Designing a minibinder for a YhdB-like protein

The site on this YhdB-like protein from Halolactibacillus poses a mixed chemical problem. Its largely helical surface sets aromatic and aliphatic side chains beside acidic and basic ones, so a binder must cover greasy patches while accommodating the charges next to them.

Target sequence: MDSYVLCAMYLFEQNQDGLFILMLRTKDDVLKKRIHQFLDTDKHHPSVIDMSQAFYFCELIDYISFAYRKQVHPPMSEQYEHQ

Starting binder, 94 residues: GMSEEEFERLKKQLMKKYGISEEKLEGWESVESVEDLSKILRINLVLYFLLKQNPNASEEKKEYYRRITKEILEKLKKKDPEEAEMYEIIVNRL

All structures and binding changes described here are a model's predictions, not experimental observations. Each variant is built on and compared with the template, meaning the best design so far. Changes always refer to binder residues.

1. What does reversing a charge with E83R do? Glu83, in binder helix 5, forms a salt bridge with target Arg69. Predicted binding is about the same. The new arginine lies against Arg69 despite their like charges and makes a backbone hydrogen bond with target Ser65. Binder Asp80 and Glu82 also lose their bridges to Arg69, suggesting that these pairings are individually dispensable or offset here. The template stays.

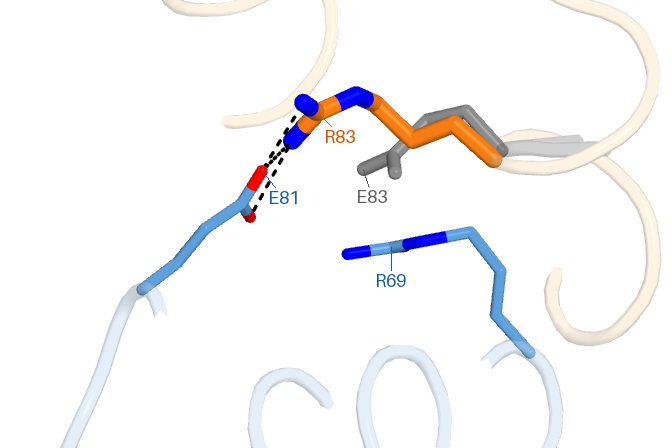
E83R near target Arg69 and Glu81, with the old side chain gray, the new one orange and target residues blue. Dashes in these pictures mark polar contacts in a single prediction; the discussion ignores those that don't recur across predictions.

2. How do L10Y and E83L fare together? Leu10, in helix 1, rests on target Met51, while Glu83 pairs with Arg69. The variant scores below the template. Tyr10 keeps Met51 and hydrogen-bonds to the backbone of target Ala54, and Leu83 leans on Arg69 without balancing its charge. Binder Asp80 and Glu82 lose their bridges, and Glu85 loses its hydrogen bond to target His73. These polar losses may contribute, but neither change is isolated.

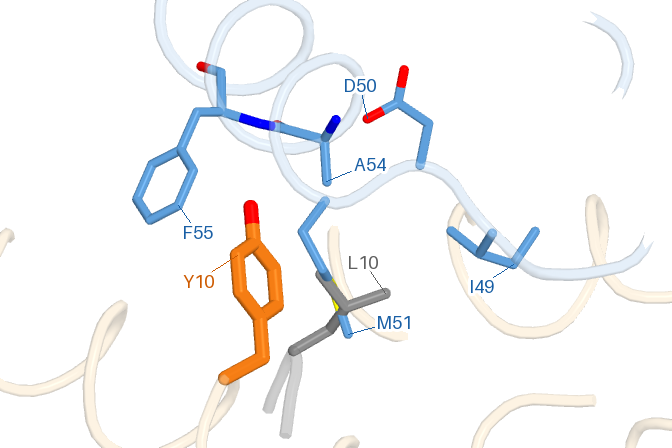
L10Y beside target Ile49, Asp50, Met51, Ala54 and Phe55.

3. What follows from E83K with M86F? Glu83 bridges to Arg69, and Met86, also in helix 5, nestles among target Tyr4, Val5, Ser65 and Tyr68. The calculation finds little difference. Lys83 only grazes the target, while Phe86 keeps the methionine's partners and adds target Ile64. This hydrophobic site apparently has room for a ring, but neither change is kept.

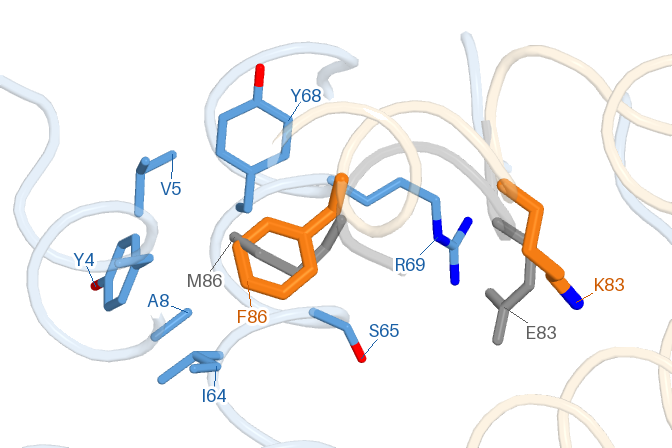
M86F and E83K with target Tyr4, Val5, Ile64, Ser65, Tyr68 and Arg69.

4. What is the effect of E85K and L94I? Glu85, in helix 5, lies against target Tyr68 and hydrogen-bonds to His73, while the terminal Leu94 covers target Phe12. The pair is predicted to impair binding. Lys85 keeps Tyr68 but loses the hydrogen bond, Ile94 hardly reaches Phe12, and binder Glu82 parts from its salt bridge with Arg69. Either change could be responsible.

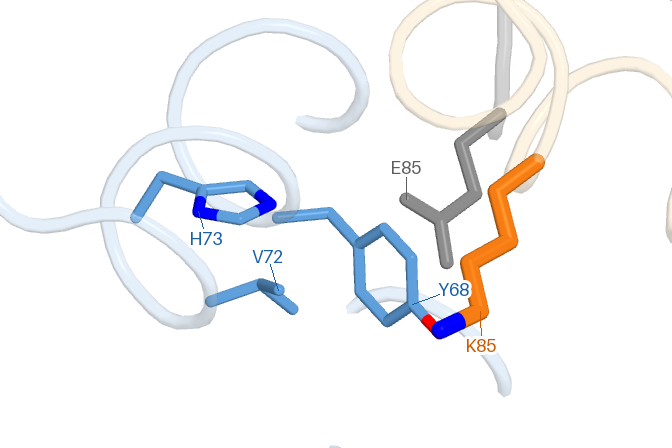
E85K beside target Tyr68, Val72 and His73.

5. What happens when Q13A and V46G shorten two side chains? Gln13, in helix 1, touches target Met51, and Val46, in helix 3, sits on target Phe57 and Cys58. The variant comes out level with the template in the prediction. Ala13 has no lasting contact and Gly46 only brushes the valine's partners. Binder Phe49 picks up target Phe38, which may compensate. The template is unchanged.

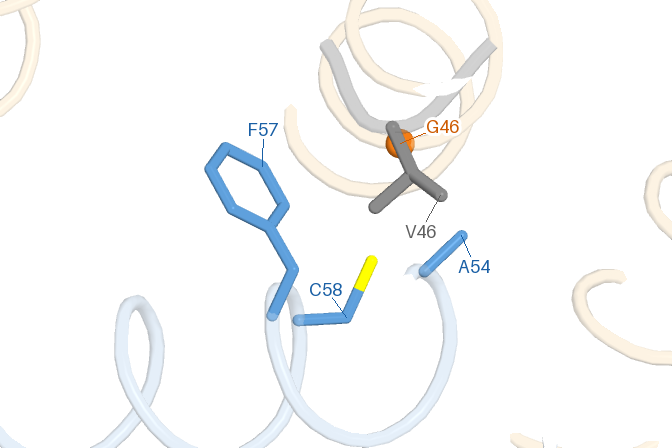
V46G near target Ala54, Phe57 and Cys58.

6. How does the interface respond to Q13G with L50V? Gln13 touches target Met51, and Leu50, in helix 3, meets target Ile49. The modelled interface improves, and this variant becomes the template. Both smaller residues make only glancing contact with those partners, so the contacts do not explain the gain, and neither change can take sole credit.

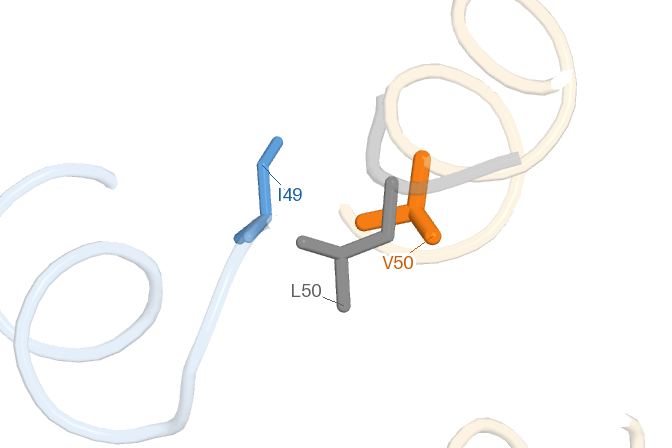
L50V next to target Ile49.

7. What does M86R do on its own? Met86 occupies the site formed by target Tyr4, Val5, Ser65 and Tyr68. The calculation strongly disfavors the change, and the binder can no longer be placed reliably. Since methionine and phenylalanine both fit, the likely problem is burying a charge among largely nonpolar groups, close to target Arg69.

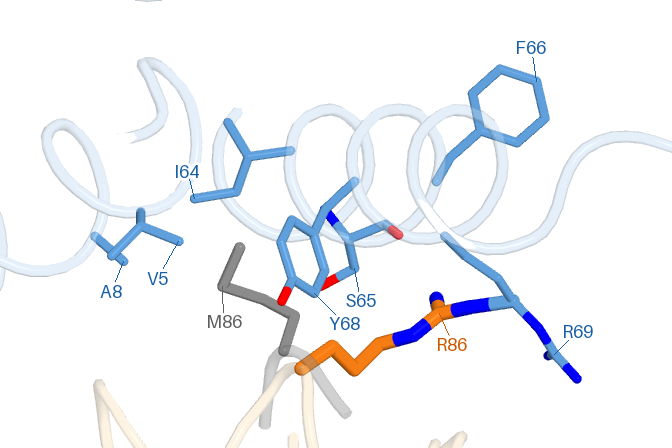
M86R with target Val5, Ala8, Ile64, Ser65, Tyr68 and Arg69.

8. What comes of introducing a ring with I89F? Ile89, in helix 5, contacts target Val5 and Tyr68. The variant comes out behind in the prediction. Phe89 keeps both partners, and new polar links join binder Glu85 to Tyr68 and binder Arg93 to target Glu13. The contacts alone do not account for the decline, though the ring may fit less snugly than the compact isoleucine.

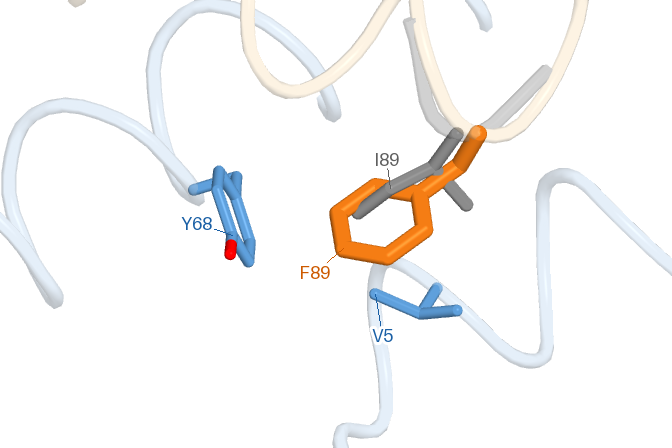
I89F beside target Val5 and Tyr68.

9. What does E85V do to the fit? Glu85 lies along target Tyr68 and His73 and hydrogen-bonds to the histidine. The modelled interface deteriorates sharply. Val85 retains only Tyr68, and binder Glu82 loses its bridge to Arg69. Valine, like lysine earlier, cannot accept a hydrogen bond through its side chain, which suggests that the link to His73 matters.

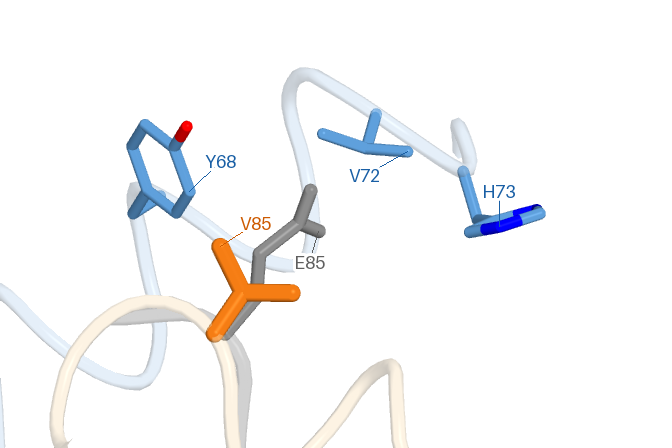
E85V with target Tyr68, Val72 and His73.

10. How does M86R fare alongside R93I? Met86 fills the site by target Tyr4 and Tyr68, and Arg93, at the end of helix 5, rests on target Met9. The variant scores far below the template and has no dependable predicted position. M86R alone does the same, so this says little about R93I.

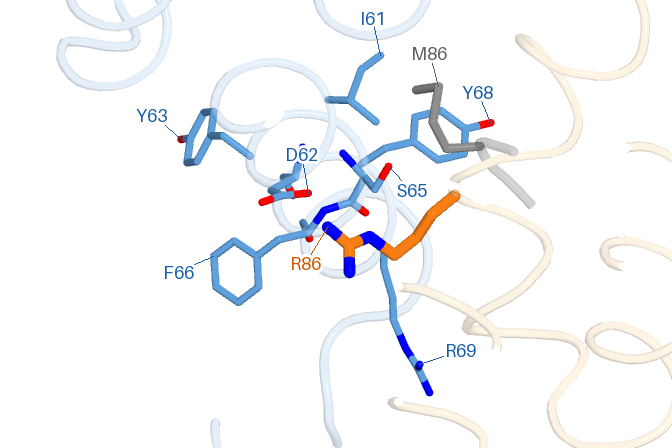
M86R near target Ile61, Asp62, Ser65, Tyr68 and Arg69, with the variant laid onto the earlier design's pose.

11. What results from L45K and Q53M in helix 3? Leu45 contacts target Phe12, while Gln53 touches target Ile49 and hydrogen-bonds to Gln14. The pair is predicted to impair binding severely, and the model cannot settle on a binding geometry. Putting a charge against the Phe12 ring is a plausible cause, but so is removing the glutamine's polar group.

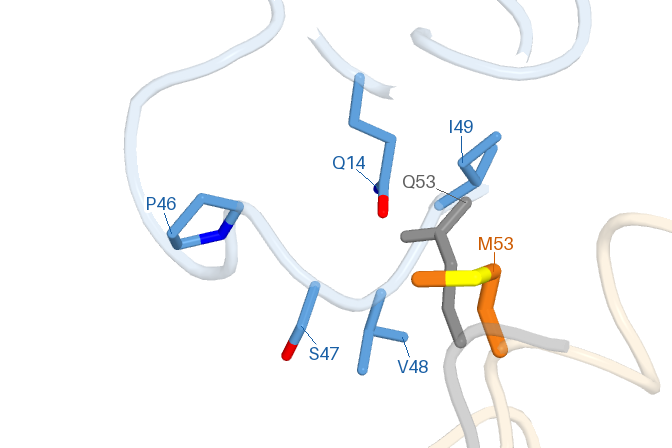
Q53M beside target Gln14, Pro46, Ser47, Val48 and Ile49.

12. Does it matter which base sits at position 17, as in K17R? Lys17, in helix 1, lies over target Phe55 and Cys58 and bridges to Glu59. The change is predicted to improve binding and enters the template. Arg17 keeps Phe55 but shows no salt bridge, while binder Tyr18 moves its hydrogen bond from target Asp62 to Glu59. The flat guanidinium group may suit the aromatic ring better, although the contacts leave the reason open.

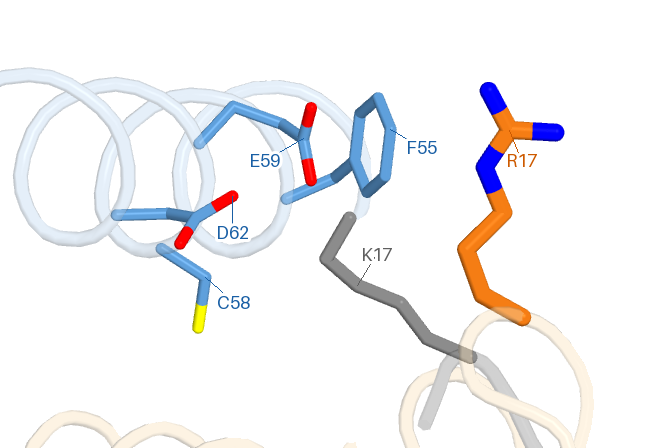
K17R with target Phe55, Cys58, Glu59 and Asp62.

13. What do L10W and E85L do together? Leu10 touches target Met51 and Ala54, and Glu85 contacts Tyr68 and hydrogen-bonds to His73. The variant falls far behind in the prediction. Trp10 adds target Asp50, but Leu85 loses His73, and binder Asp80 and Glu82 lose their bridges to Arg69. The resemblance to E85V points toward position 85, without clearing the tryptophan.

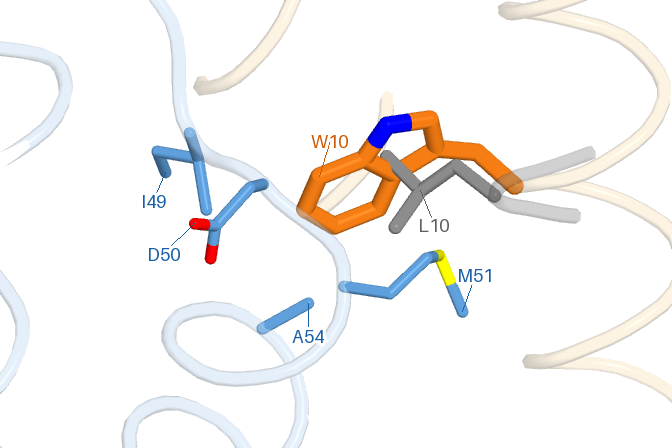
L10W beside target Ile49, Asp50, Met51 and Ala54.

14. How does I89F behave in the template carrying Arg17? Ile89 still contacts target Val5 and Tyr68. The change is heavily disfavored by the calculation. Phe89 now keeps only Val5, binder Glu85 loses its close packing with His73, and binder Tyr87 leaves target Ser65. Arg17 gains bridges to target Glu59 and Asp62, evidently without compensating. Both results with this ring suggest a poor fit for helix 5.

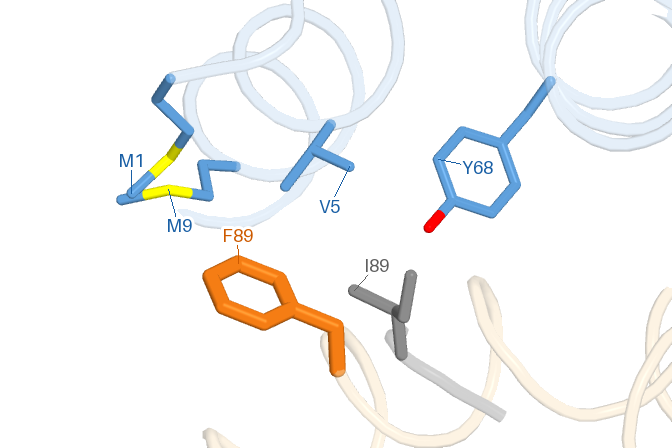
I89F with target Met1, Val5, Met9 and Tyr68.

15. What happens when R42L and R93I replace two arginines? Arg42, in helix 3, lies across target Cys58 and Ile61 and bridges to Asp62, while Arg93 touches target Met9 and Phe12. The variant comes out ahead in the prediction and becomes the template. Leu42 keeps Cys58 and Ile61, Ile93 contacts target Ala8 and Met9, and binder Arg17 gains a bridge to Glu59. Aliphatic side chains probably cover these nonpolar surfaces without the cost of partly burying a charge, though their separate contributions are unknown.

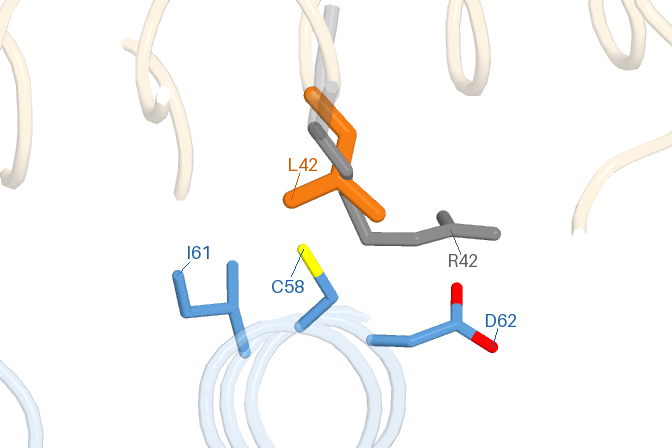
R42L beside target Cys58, Ile61 and Asp62.

16. What is the effect of F49L with V50M? Phe49, in helix 3, spans target Phe12, Gln14, Ile49 and Phe57, while Val50 skims Ile49. The modelled interface deteriorates. Leu49 holds the phenylalanines but loses Gln14 and Ile49, and Met50 just reaches target Ala54. Losing the ring's broad coverage is a likely cause, though it is not tested alone.

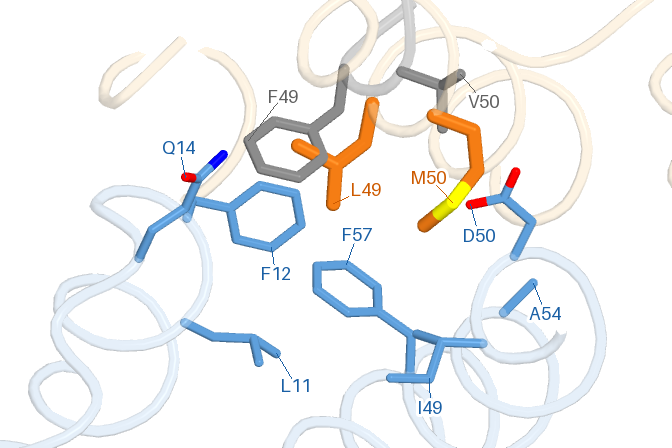
F49L and V50M with target Phe12, Gln14, Ile49, Ala54 and Phe57.

17. How do E83Y and L94M compare with the template? Glu83 bridges to target Arg69, and Leu94 covers Phe12. The variant scores below it. Met94 keeps Phe12 and Tyr83 lies against Arg69, but binder Asp80 and Glu82 lose their bridges. Similar losses are tolerated with E83R, so they cannot be the whole explanation, and either change may contribute.

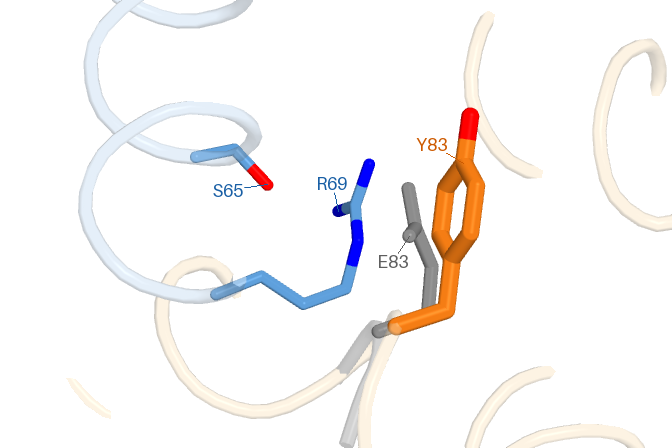
E83Y near target Ser65 and Arg69.

The best design overall is variant 15, which carries Q13G, K17R, R42L, L50V and R93I. It scores far above the starting binder, and its interface is predicted with confidence.

Final binder: GMSEEEFERLKKGLMKRYGISEEKLEGWESVESVEDLSKILLINLVLYFVLKQNPNASEEKKEYYRRITKEILEKLKKKDPEEAEMYEIIVNIL

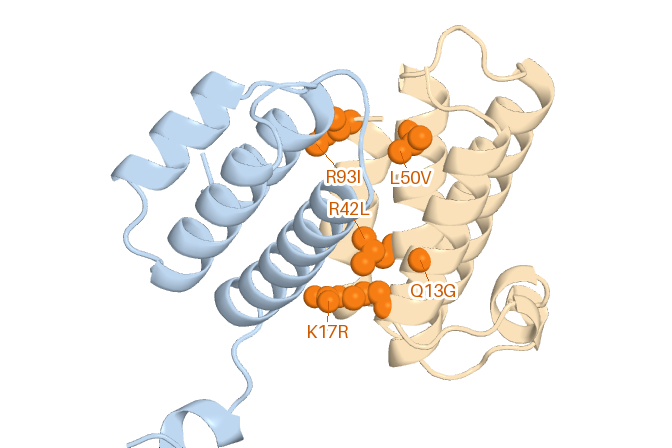
The whole final complex, with the target pale blue, the binder pale orange and side chains that differ from the start as orange spheres.

For this target, the predictions favor hydrophobic coverage from helices 3 and 5, bordered by selected polar contacts. In helix 5, binder position 86 suits methionine, or apparently phenylalanine, against target Tyr4, Val5 and Tyr68. Position 89 prefers isoleucine to phenylalanine, and position 85 favors glutamate within reach of target His73. Binder Leu45, Phe49 and Leu94 cover target Phe12 and are worth keeping, although each is changed only as part of a pair.

Leucine at binder position 42 and isoleucine at 93 are favored together, as are the small residues at 13 and 50. Arginine is preferred to lysine at 17, beside target Phe55 and Glu59. Position 83 tolerates either charge, whereas variants with leucine or tyrosine there fall behind.

The predictions argue most clearly against arginine at binder position 86, phenylalanine at 89 and removing the glutamate at 85. With less certainty, they also discourage a charge at 45 and large aromatic rings at 10.